Engineer: The target is the ParE-like toxin domain-containing protein from Pseudomonadaceae, possibly one domain of it. Both chains are numbered sequentially.
Target sequence: MHTIQAILSSCPHQVSACHKAKALDIDQALHAGVPFTALGGKRVRCREGLLRFKLGSDWRLLYQLVATGYVPCALVSRQCFERELKRRRVIKAYNLQSQEKQA
Starting nanobody sequence: QVQLVESGGGSVQAGGSLRLSCAASGSLSSSRALGWFRQAPGKEREGVAALEVKDGGTYYADSVKGRFTVSLDNAKNTVYLQMNSLKPEDTALYYCAAIRRNPDEDDADGITFYWGQGTQVTVSA

Backbone model:
Amino acid sequence: MHTIQAILSSCPHQVSACHKAKALDIDQALHAGVPFTALGGKRVRCREGLLRFKLGSDWRLLYQLVATGYVPCALVSRQCFERELKRRRVIKAYNLQSQEKQA
Amino acid sequence: QVQLVESGGGSVQAGGSLRLSCAASGSLSSSRALGWFRQAPGKEREGVAALEVKDGGTYYADSVKGRFTVSLDNAKNTVYLQMNSLKPEDTALYYCAAIRRNPDEDDADGITFYWGQGTQVTVSA
């Protein structure tokens, strides 16, 4: 389990102070109950419960929505995020094909 | 480009009430959400209450539920925080925030926070 402080202390050094401040603002708003959509967050279609927030054009802040609330997962580059989405889409398609063959 | 000015802070005895106001220079109705945050000495800033503009939904930190009420008056372009049954632990600098689309980005998912300067609330035992 990660805290926003842990995520920001270990994130790439290229993440600006301005973007780190926005990440903290988002985290505080989420824990006050502000809906993630009002903060520009979106569900990641191929990952259940994963939420993505944008920190400028280059950085993506990720949260997992669980029964107890919002848990920060990672702060990654846009390139890393897009690469991971492509990989996850391939895995999901394979699993659906396997389920259909079993039925 | 919105300027926020809080008012209504002050000193009150425990059990008392205060109403904070946050007046804006730009239309608050175009914001996605409006919020109240607070920072007590030696603590990190925390969210207290919020209002989602599109549907009027309100949200509260557990420590203030049932005691605080956030509301928006569009005609006066002002968001309020009604604080009842105040406790010494409510003592803090209270900030108003507007959560809006970032105008410098083409992407609708880009947001920015506009903050007021804060108003002090002191609750004595």
């Amino acid at each position: 389990m990660h805290t926003i402080q842990a995520i920001l202390s270990s994130c790439p050094h290229q993440v600006s102070a301005c973007h780190k401040a926005k990440a903290l603002d988002i985290d505080q708003a989420l824990h006050a109950g502000v809906p993630f959509t009002a903060l520009g967050g979106k569900r990641v279609r191929c990952r259940e419960g994963l939420l993505r927030f944008k920190l400028g054009s280059d950085w993506r802040l990720l949260y997992q929505l669980v029964a107890t609330g919002y848990v920060p997962c990672a702060l990654v580059s846009r390139q890393c995020f897009e690469r991971e989405l492509k990989r996850r889409r391939v895995i999901k398609a394979y699993n659906l094909q396997s389920q259909e063959k079993q039925a | 480009q919105v300027q926020l000015v809080e008012s209504g802070g002050g000193s009150v005895q425990a059990g008392g009430s205060l109403r904070l106001s946050c007046a804006a220079s730009g239309s608050l109705s175009s914001s996605r959400a409006l919020g109240w945050f607070r920072q007590a000495p030696g603590k990190e800033r925390e969210g207290v209450a919020a209002l989602e503009v599109k549907d009027g939904g309100t949200y509260y930190a557990d420590s203030v539920k049932g005691r605080f009420t956030v509301s928006l008056d569009n005609a006066k372009n002002t968001v309020y925080l009604q604080m009842n049954s105040l406790k010494p632990e409510d003592t803090a600098l209270y900030y108003c925030a507007a959560i809006r689309r970032n105008p410098d980005e083409d992407d609708a998912d880009g947001i920015t926070f506009y903050w007021g300067q804060g108003t002090q609330v002191t609750v004595s035992a």

Analyst: Every structure and every outcome discussed here is computed by a prediction model; none has been tested at the bench.

Engineer: Round 1 combines E52D and Y59D in CDR2 with N102L and F113L in CDR3. In the starting design, E52 packs against the target's P35, Y59 against G33 and P35, and F113 against D25, I26, A29 and L39, while N102 only grazes K22. Does binding survive these four substitutions intact?

Analyst: No, it is predicted to weaken, and by a large margin. The model finds no placement it trusts, so no new contacts can be read. F113L gives up an aromatic ring in a well-filled spot, which may contribute, but four changes at once leave the cause open.

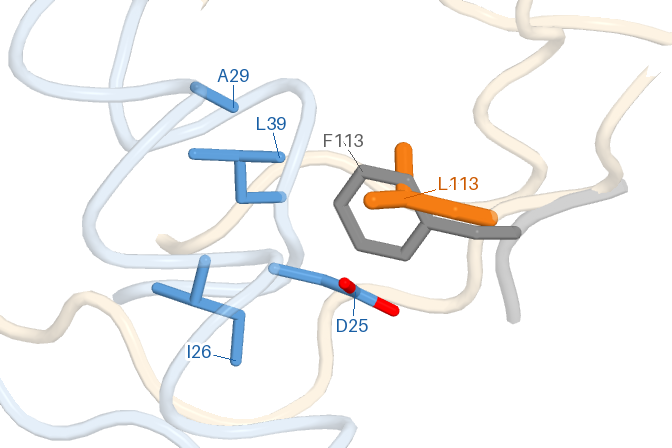
F113L laid onto the earlier design's pose, with the old side chain in gray, the new one in orange and the target's D25, I26, A29 and L39 in blue. Dashes in these pictures mark polar contacts in a single prediction; the text goes by what most predictions agree on, which may be fewer bonds.

Engineer: Round 2 returns to the starting design, still the running best, and changes only CDR3: D107T, D109E, I111F and F113L. D107 forms a salt bridge with the target's K54, and D109 does so with K42 and R52. I111 packs on L39 and makes a backbone H-bond to K22. F113 is as before. Predict the direction in which this set shifts affinity.

Analyst: Downward; affinity likely drops a long way. Again the binder has no reliable modelled position. D109E keeps its negative charge, but D107T removes the one facing K54, a plausible part of the loss. The set cannot say how large a part.

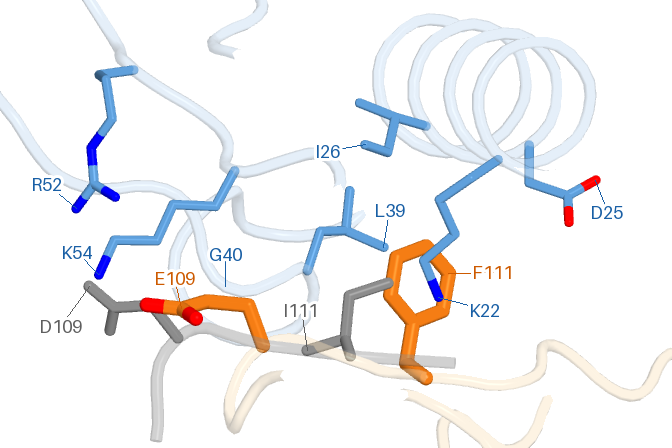
D109E and I111F, with target residues K22, D25, I26, L39, G40, R52 and K54.

Engineer: Round 3 is a single substitution on the same running best: A50D in CDR2. A50 makes only slight contact with the target's V34. Could A50D give the binder a tighter hold on the target?

Analyst: No, a much looser hold is predicted, and the confident pose is lost. With one change, the drop belongs to A50D. The likely reason is that it brings a negative charge close to V34, a nonpolar side chain that offers it no partner.

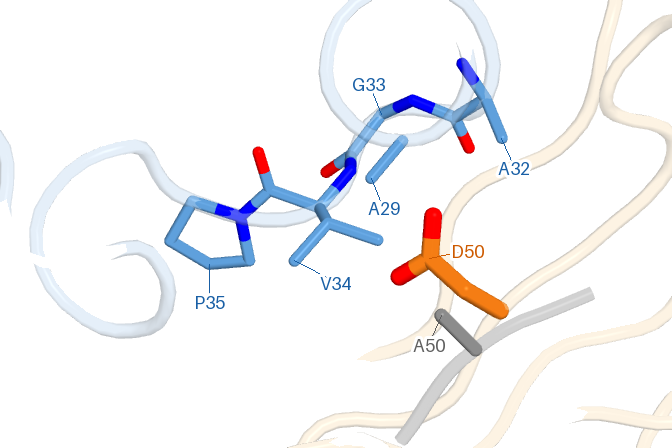
A50D, with target residues A29, A32, G33, V34 and P35.

Engineer: Round 4 makes E52F in CDR2 and E105H, D109F and F113W in CDR3. E52 packs on P35, and E105 lightly meets K22 and G56. D109 pairs with K42 and R52, and F113 covers D25, I26, A29 and L39. Does this variant hold on to the target more tightly?

Analyst: Seemingly not; its predicted grip loosens severely, with no dependable pose. F113W keeps an aromatic ring, so aromaticity alone doesn't rescue the group. D109F removes a negative charge facing two basic residues, which may matter, though the four effects can't be separated.

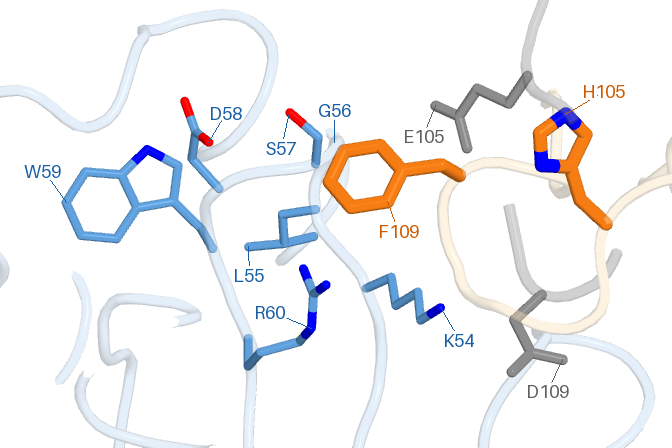
D109F and E105H laid onto the earlier design's pose, with target residues K54, L55, G56, S57, D58, W59 and R60.

Engineer: Round 5 makes R32D in CDR1 and N102T, D109L and I111N in CDR3. R32 packs on the target's A38, N102 skims K22, D109 bridges to K42 and R52, and I111 holds K22 and L39. Is this variant worse at binding than the running best?

Analyst: Yes, far worse by prediction, and the model can't place it with confidence. D109L deletes a charge that pairs with K42 and R52, and no new acid in CDR3 makes up for it. That is a reasonable suspect, not an isolated cause.

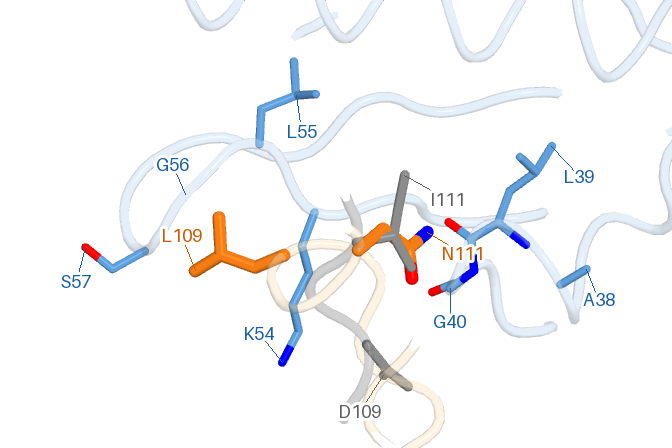
D109L and I111N laid onto the earlier design's pose, with target residues A38, L39, G40, K54, L55, G56 and S57.

Engineer: Round 6 tries N102Y alone. N102, in CDR3, has only a marginal contact with the target's K22. How does the N102Y variant compare with the running best in its affinity for the target?

Analyst: It falls far short of the reference in the predictions. Y102 makes no lasting contact with the target, while R32's side chain gains an H-bond to the backbone of T37. Losing a marginal touch and gaining an H-bond doesn't account for so large a drop; the contacts leave it unexplained.

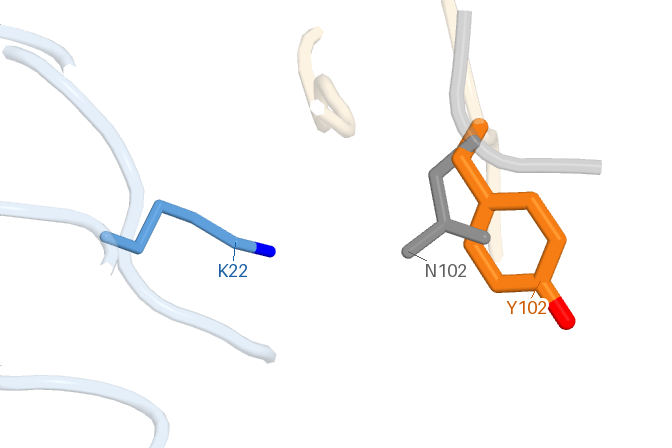
N102Y, with target residue K22.

Engineer: Round 7 combines Y59S in CDR2 with I99Q, I111D and F113L in CDR3. Y59 packs on G33 and P35, I99 on L39, I111 on L39 with its backbone H-bond to K22, and F113 on D25, I26, A29 and L39. Does binding survive intact?

Analyst: No, it is expected to weaken greatly, and no trustworthy pose emerges. I99Q and I111D both set polar groups against L39, a nonpolar side chain, which probably suits it poorly. The share of each substitution stays unknown.

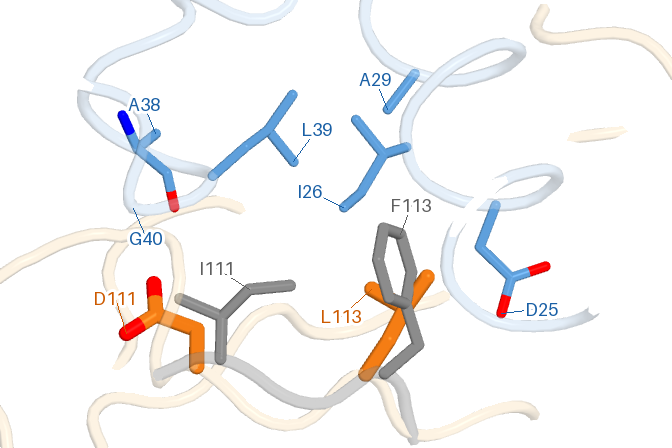
F113L and I111D laid onto the earlier design's pose, with target residues D25, I26, A29, A38, L39 and G40.

Engineer: Round 8 makes E52D in CDR2 and I99L, N102T and D107G in CDR3. E52 packs on P35, I99 on L39, N102 brushes K22, and D107 bridges to K54. Predict the direction of the affinity shift.

Analyst: Downward; affinity likely drops sharply, with the binding position left unresolved. E52D and I99L are mild in character, whereas D107G removes the whole side chain that pairs with K54. That makes it a natural suspect, but the test doesn't isolate it.

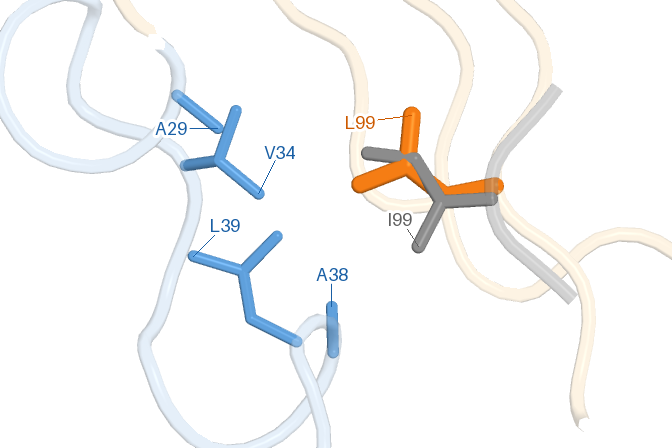
I99L, with target residues A29, V34, A38 and L39.

Engineer: Round 9 is G110L alone, still on the starting design. G110 sits in CDR3 and has no steady contact with the target. Could G110L give the binder a tighter hold?

Analyst: Yes, a tighter hold is predicted, and G110L is carried forward in the new running best. L110 now packs on the target's K54 and G56. Glycine has no side chain to offer, so the gain probably comes from the added nonpolar contact, including contact with the carbon chain of K54.

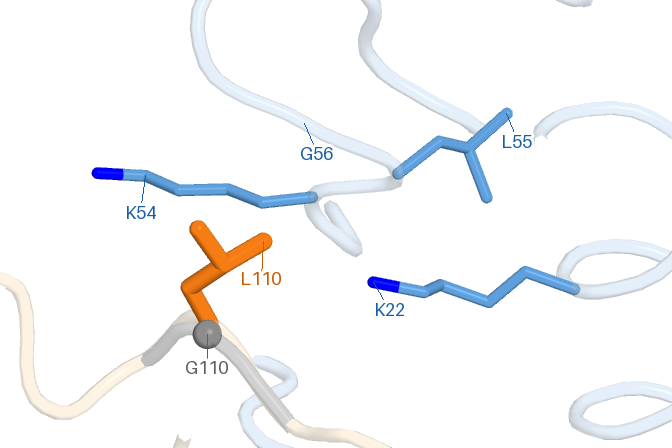
G110L, with target residues K22, K54, L55 and G56.

Engineer: Round 10 builds on G110L with E52R and Y59D in CDR2 and D107L and F113Y in CDR3. E52 now has only light contact with P35, T37 and A38. Y59 packs on G33 and P35, D107 bridges to K54, and F113 keeps its four neighbors. Does this variant hold on more tightly?

Analyst: Seemingly not; its modelled grip loosens drastically and the pose is no longer credible. F113Y is a small change that keeps the ring. D107L, by contrast, trades the charge facing K54 for a nonpolar side chain, a likely but unproven contributor.

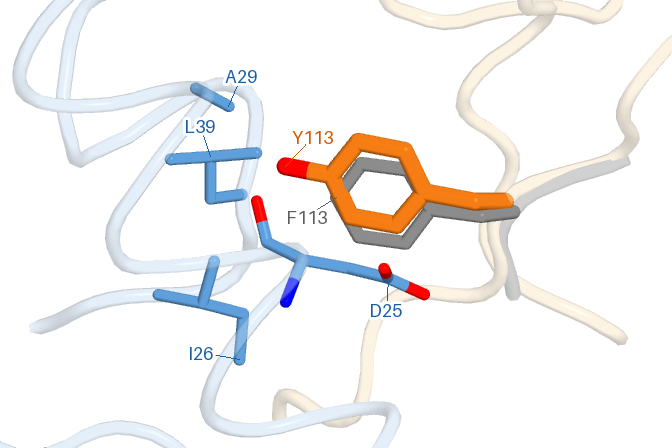
F113Y laid onto the earlier design's pose, with target residues D25, I26, A29 and L39.

Engineer: Round 11 stays in CDR3: I99R, D107L, D109S and F113L. I99 packs on L39, D107 bridges to K54, D109 to K42 and R52, and F113 covers D25, I26, A29 and L39. Is this variant worse at binding than the running best?

Analyst: Yes, much worse by prediction, without a convincing pose. Two acids that face three basic target residues vanish together, and that loss of charge pairing is the likeliest single theme. I99R and F113L may add to it.

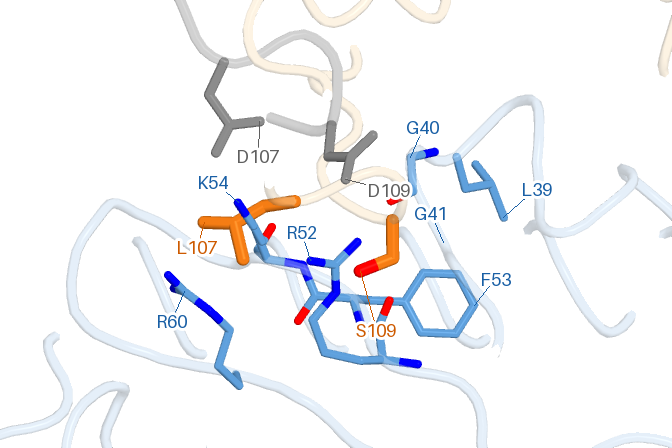
D109S and D107L laid onto the earlier design's pose, with target residues L39, G40, G41, R52, F53, K54 and R60.

Engineer: Round 12 makes R101L, A108D, D109L and I111V, all in CDR3. R101 and A108 have no steady target contact. D109 bridges to K42 and R52, and I111 packs on L39 with a backbone H-bond to K22. How does this variant compare with the running best?

Analyst: It outperforms the reference in the predictions, so all four join G110L in the new running best. L101 packs on A38, L39 and G40. D108 bridges to K42, R52 and K54, while L109 only skims G40. V111 keeps the backbone H-bond to K22 and packs on K22, I26 and L39. Nearby, D104 gains a salt bridge with K54, D107 exchanges its own K54 bridge for a backbone H-bond to K42, R32's side chain H-bonds to the backbone of T37, and L110 keeps K54 but loses G56. Unlike the earlier D109L set, this one supplies a replacement acid next door, which probably helps. The credit still belongs to the group.

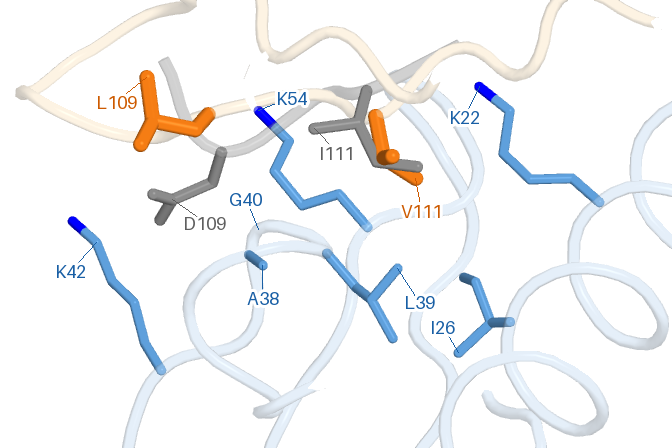
I111V and D109L, with target residues K22, I26, A38, L39, G40, K42 and K54.

Engineer: Round 13 tests I99T alone on that design. I99, in CDR3, packs on the target's L39. Does binding survive I99T intact?

Analyst: No, it is predicted to weaken, plainly but without the collapse seen in many earlier sets. T99 has only faint contact with A38 and L39. Threonine swaps part of a nonpolar side chain for a hydroxyl, so it likely suits L39 less well.

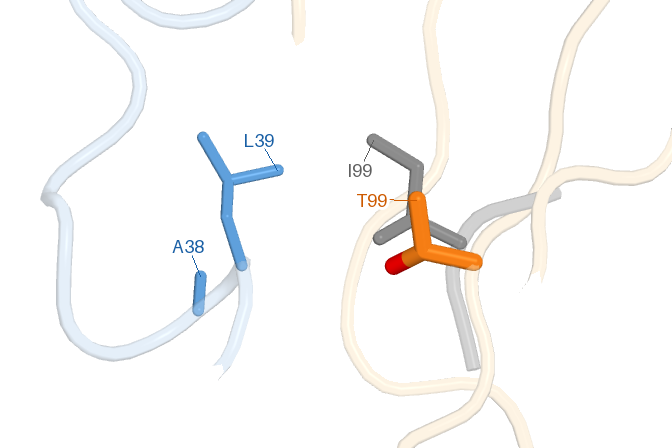
I99T, with target residues A38 and L39.

Engineer: Round 14 is Y59A alone. In the running best, Y59 in CDR2 packs on G33, V34 and P35. Predict the direction in which Y59A shifts affinity.

Analyst: Neither direction; affinity is likely about unchanged, and Y59 stays in the running best. A59 still packs on G33. The lost contacts with V34 and P35 may be offset as I99 gains V34 and F113 gains L39.

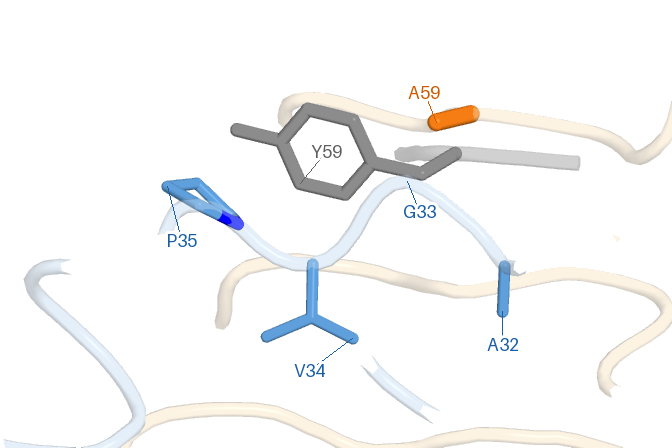
Y59A, with target residues A32, G33, V34 and P35.

Engineer: Round 15 makes A50V in CDR2 and D108W, L110E and V111L in CDR3. A50 lightly touches V34, D108 bridges to K42, R52 and K54, L110 packs on K54, and V111 holds K22, I26 and L39. Could this give a tighter hold?

Analyst: No, a far looser hold is predicted, with no pose to rely on. D108W removes the acid that serves three basic residues. L110E adds an acid one turn of sequence away, yet the set still fails, so where the charge sits may matter. No one change can be blamed.

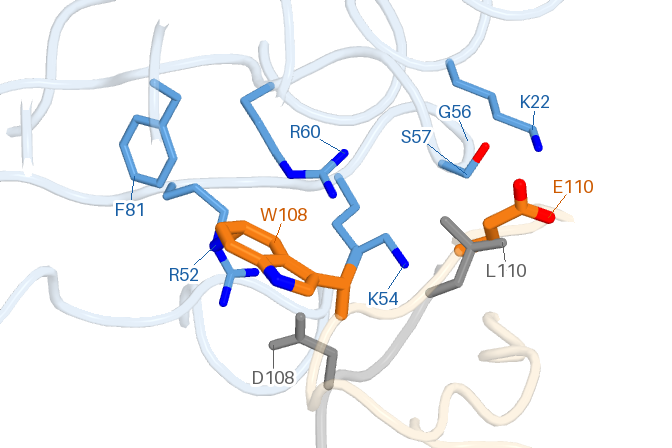
D108W and L110E, with target residues K22, R52, K54, G56, S57, R60 and F81.

Engineer: Round 16 makes R32K in CDR1 and L101F, D107S and L109V in CDR3. R32 packs on A38 and its side chain H-bonds to the backbone of T37. L101 packs on A38, L39 and G40, D107 makes a backbone H-bond to K42, and L109 scarcely meets G40. Does the variant hold on more tightly?

Analyst: Seemingly not; its computed grip loosens badly and the placement becomes unreliable. R32K keeps the positive charge and L101F stays nonpolar, so simple chemistry doesn't single out a culprit.

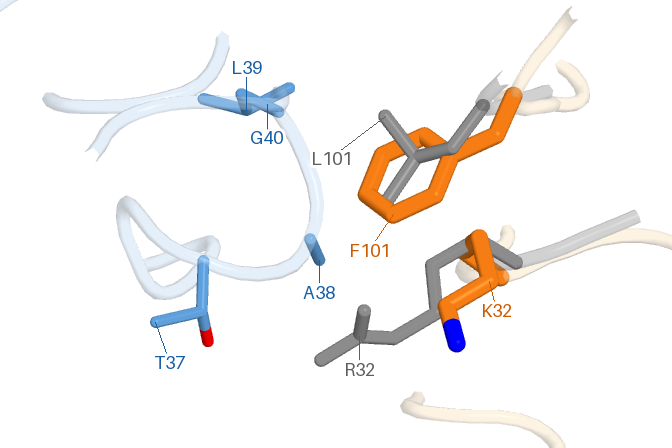
L101F and R32K, with target residues T37, A38, L39 and G40.

Engineer: Round 17 makes E52V and Y59G in CDR2 and L109A and F113N in CDR3. E52 packs on P35, Y59 on G33, V34 and P35, and F113 on D25, I26 and A29; L109 is at the edge of G40. Is this variant worse than the running best?

Analyst: Yes, far worse by prediction, and the pose is lost. F113N replaces a large aromatic side chain with a small polar one beside I26 and A29, a probable contributor within an unseparated group.

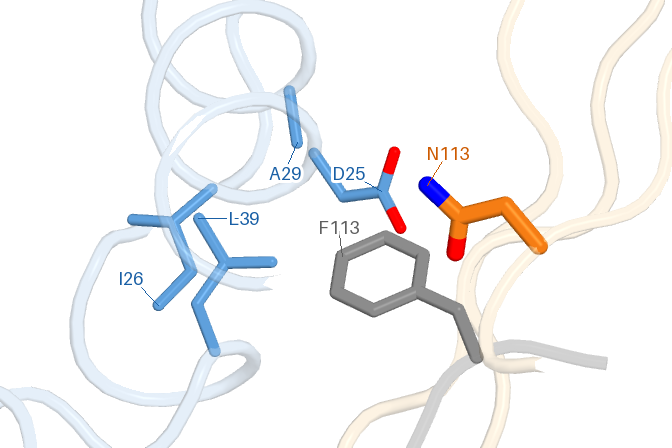
F113N, with target residues D25, I26, A29 and L39.

Engineer: Round 18 is R32L alone. R32 packs on A38 and its side chain H-bonds to the backbone of T37. How does R32L compare with the running best?

Analyst: It falls far short of the reference in the predictions. L32 just grazes A38, and its side chain cannot form the H-bond to T37, which is the likely reason. D107 also loses its backbone H-bond to K42. A new backbone H-bond between Y60 and the target's A32, and packing of D108 on K42, don't compensate.

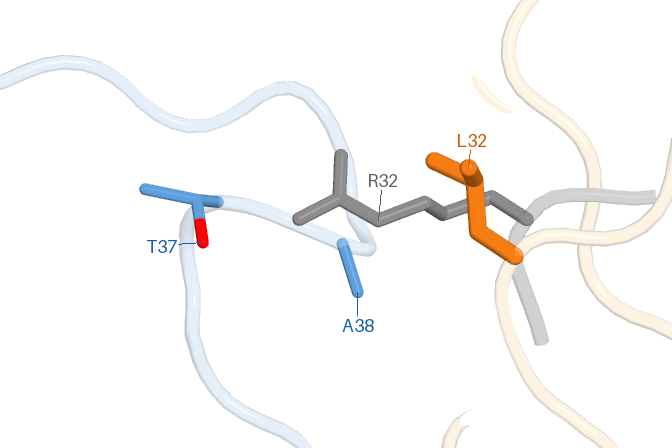
R32L, with target residues T37 and A38.

Engineer: Which design finishes as the overall best?

Analyst: The one from round 12, carrying R101L, A108D, D109L, G110L and I111V. It is predicted to bind far better than the starting design, with a confident modelled interface.
Final nanobody sequence: QVQLVESGGGSVQAGGSLRLSCAASGSLSSSRALGWFRQAPGKEREGVAALEVKDGGTYYADSVKGRFTVSLDNAKNTVYLQMNSLKPEDTALYYCAAIRLNPDEDDDLLVTFYWGQGTQVTVSA

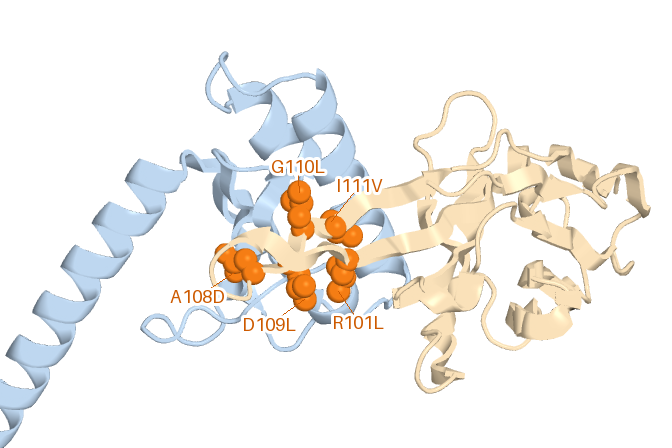
The whole final complex, with the target in pale blue, the binder in pale orange and the side chains that differ from the start as orange spheres.

Engineer: What does this target want from a binder?

Analyst: The predictions favor acids in CDR3 facing the target's basic K42, R52 and K54. D108 and D104 fill that role in the final design, and sets that removed such acids without a neighboring replacement did badly. Beside them, L110 adds nonpolar packing on K54, the clearest single gain.

Around A38, L39 and I26, they favor nonpolar side chains: I99, L101 and V111. At 99, threonine alone costs affinity; the case for L101 and V111 rests on a group. F113 looks best left as phenylalanine, since leucine, tryptophan, tyrosine and asparagine all appear in failed sets, though never alone.

In CDR1, keep R32 for T37 and A38; leucine there is strongly disfavored. In CDR2, Y59 tolerates alanine, so it has room to vary, but avoid an acid at A50. Avoid tyrosine at N102 too, even without a clear reason. The framework contacts, F37 on Q28 and A29, R45 with D25 and Q28, and W115 on D25, were never varied, so keeping them is the cautious choice, not a tested lesson.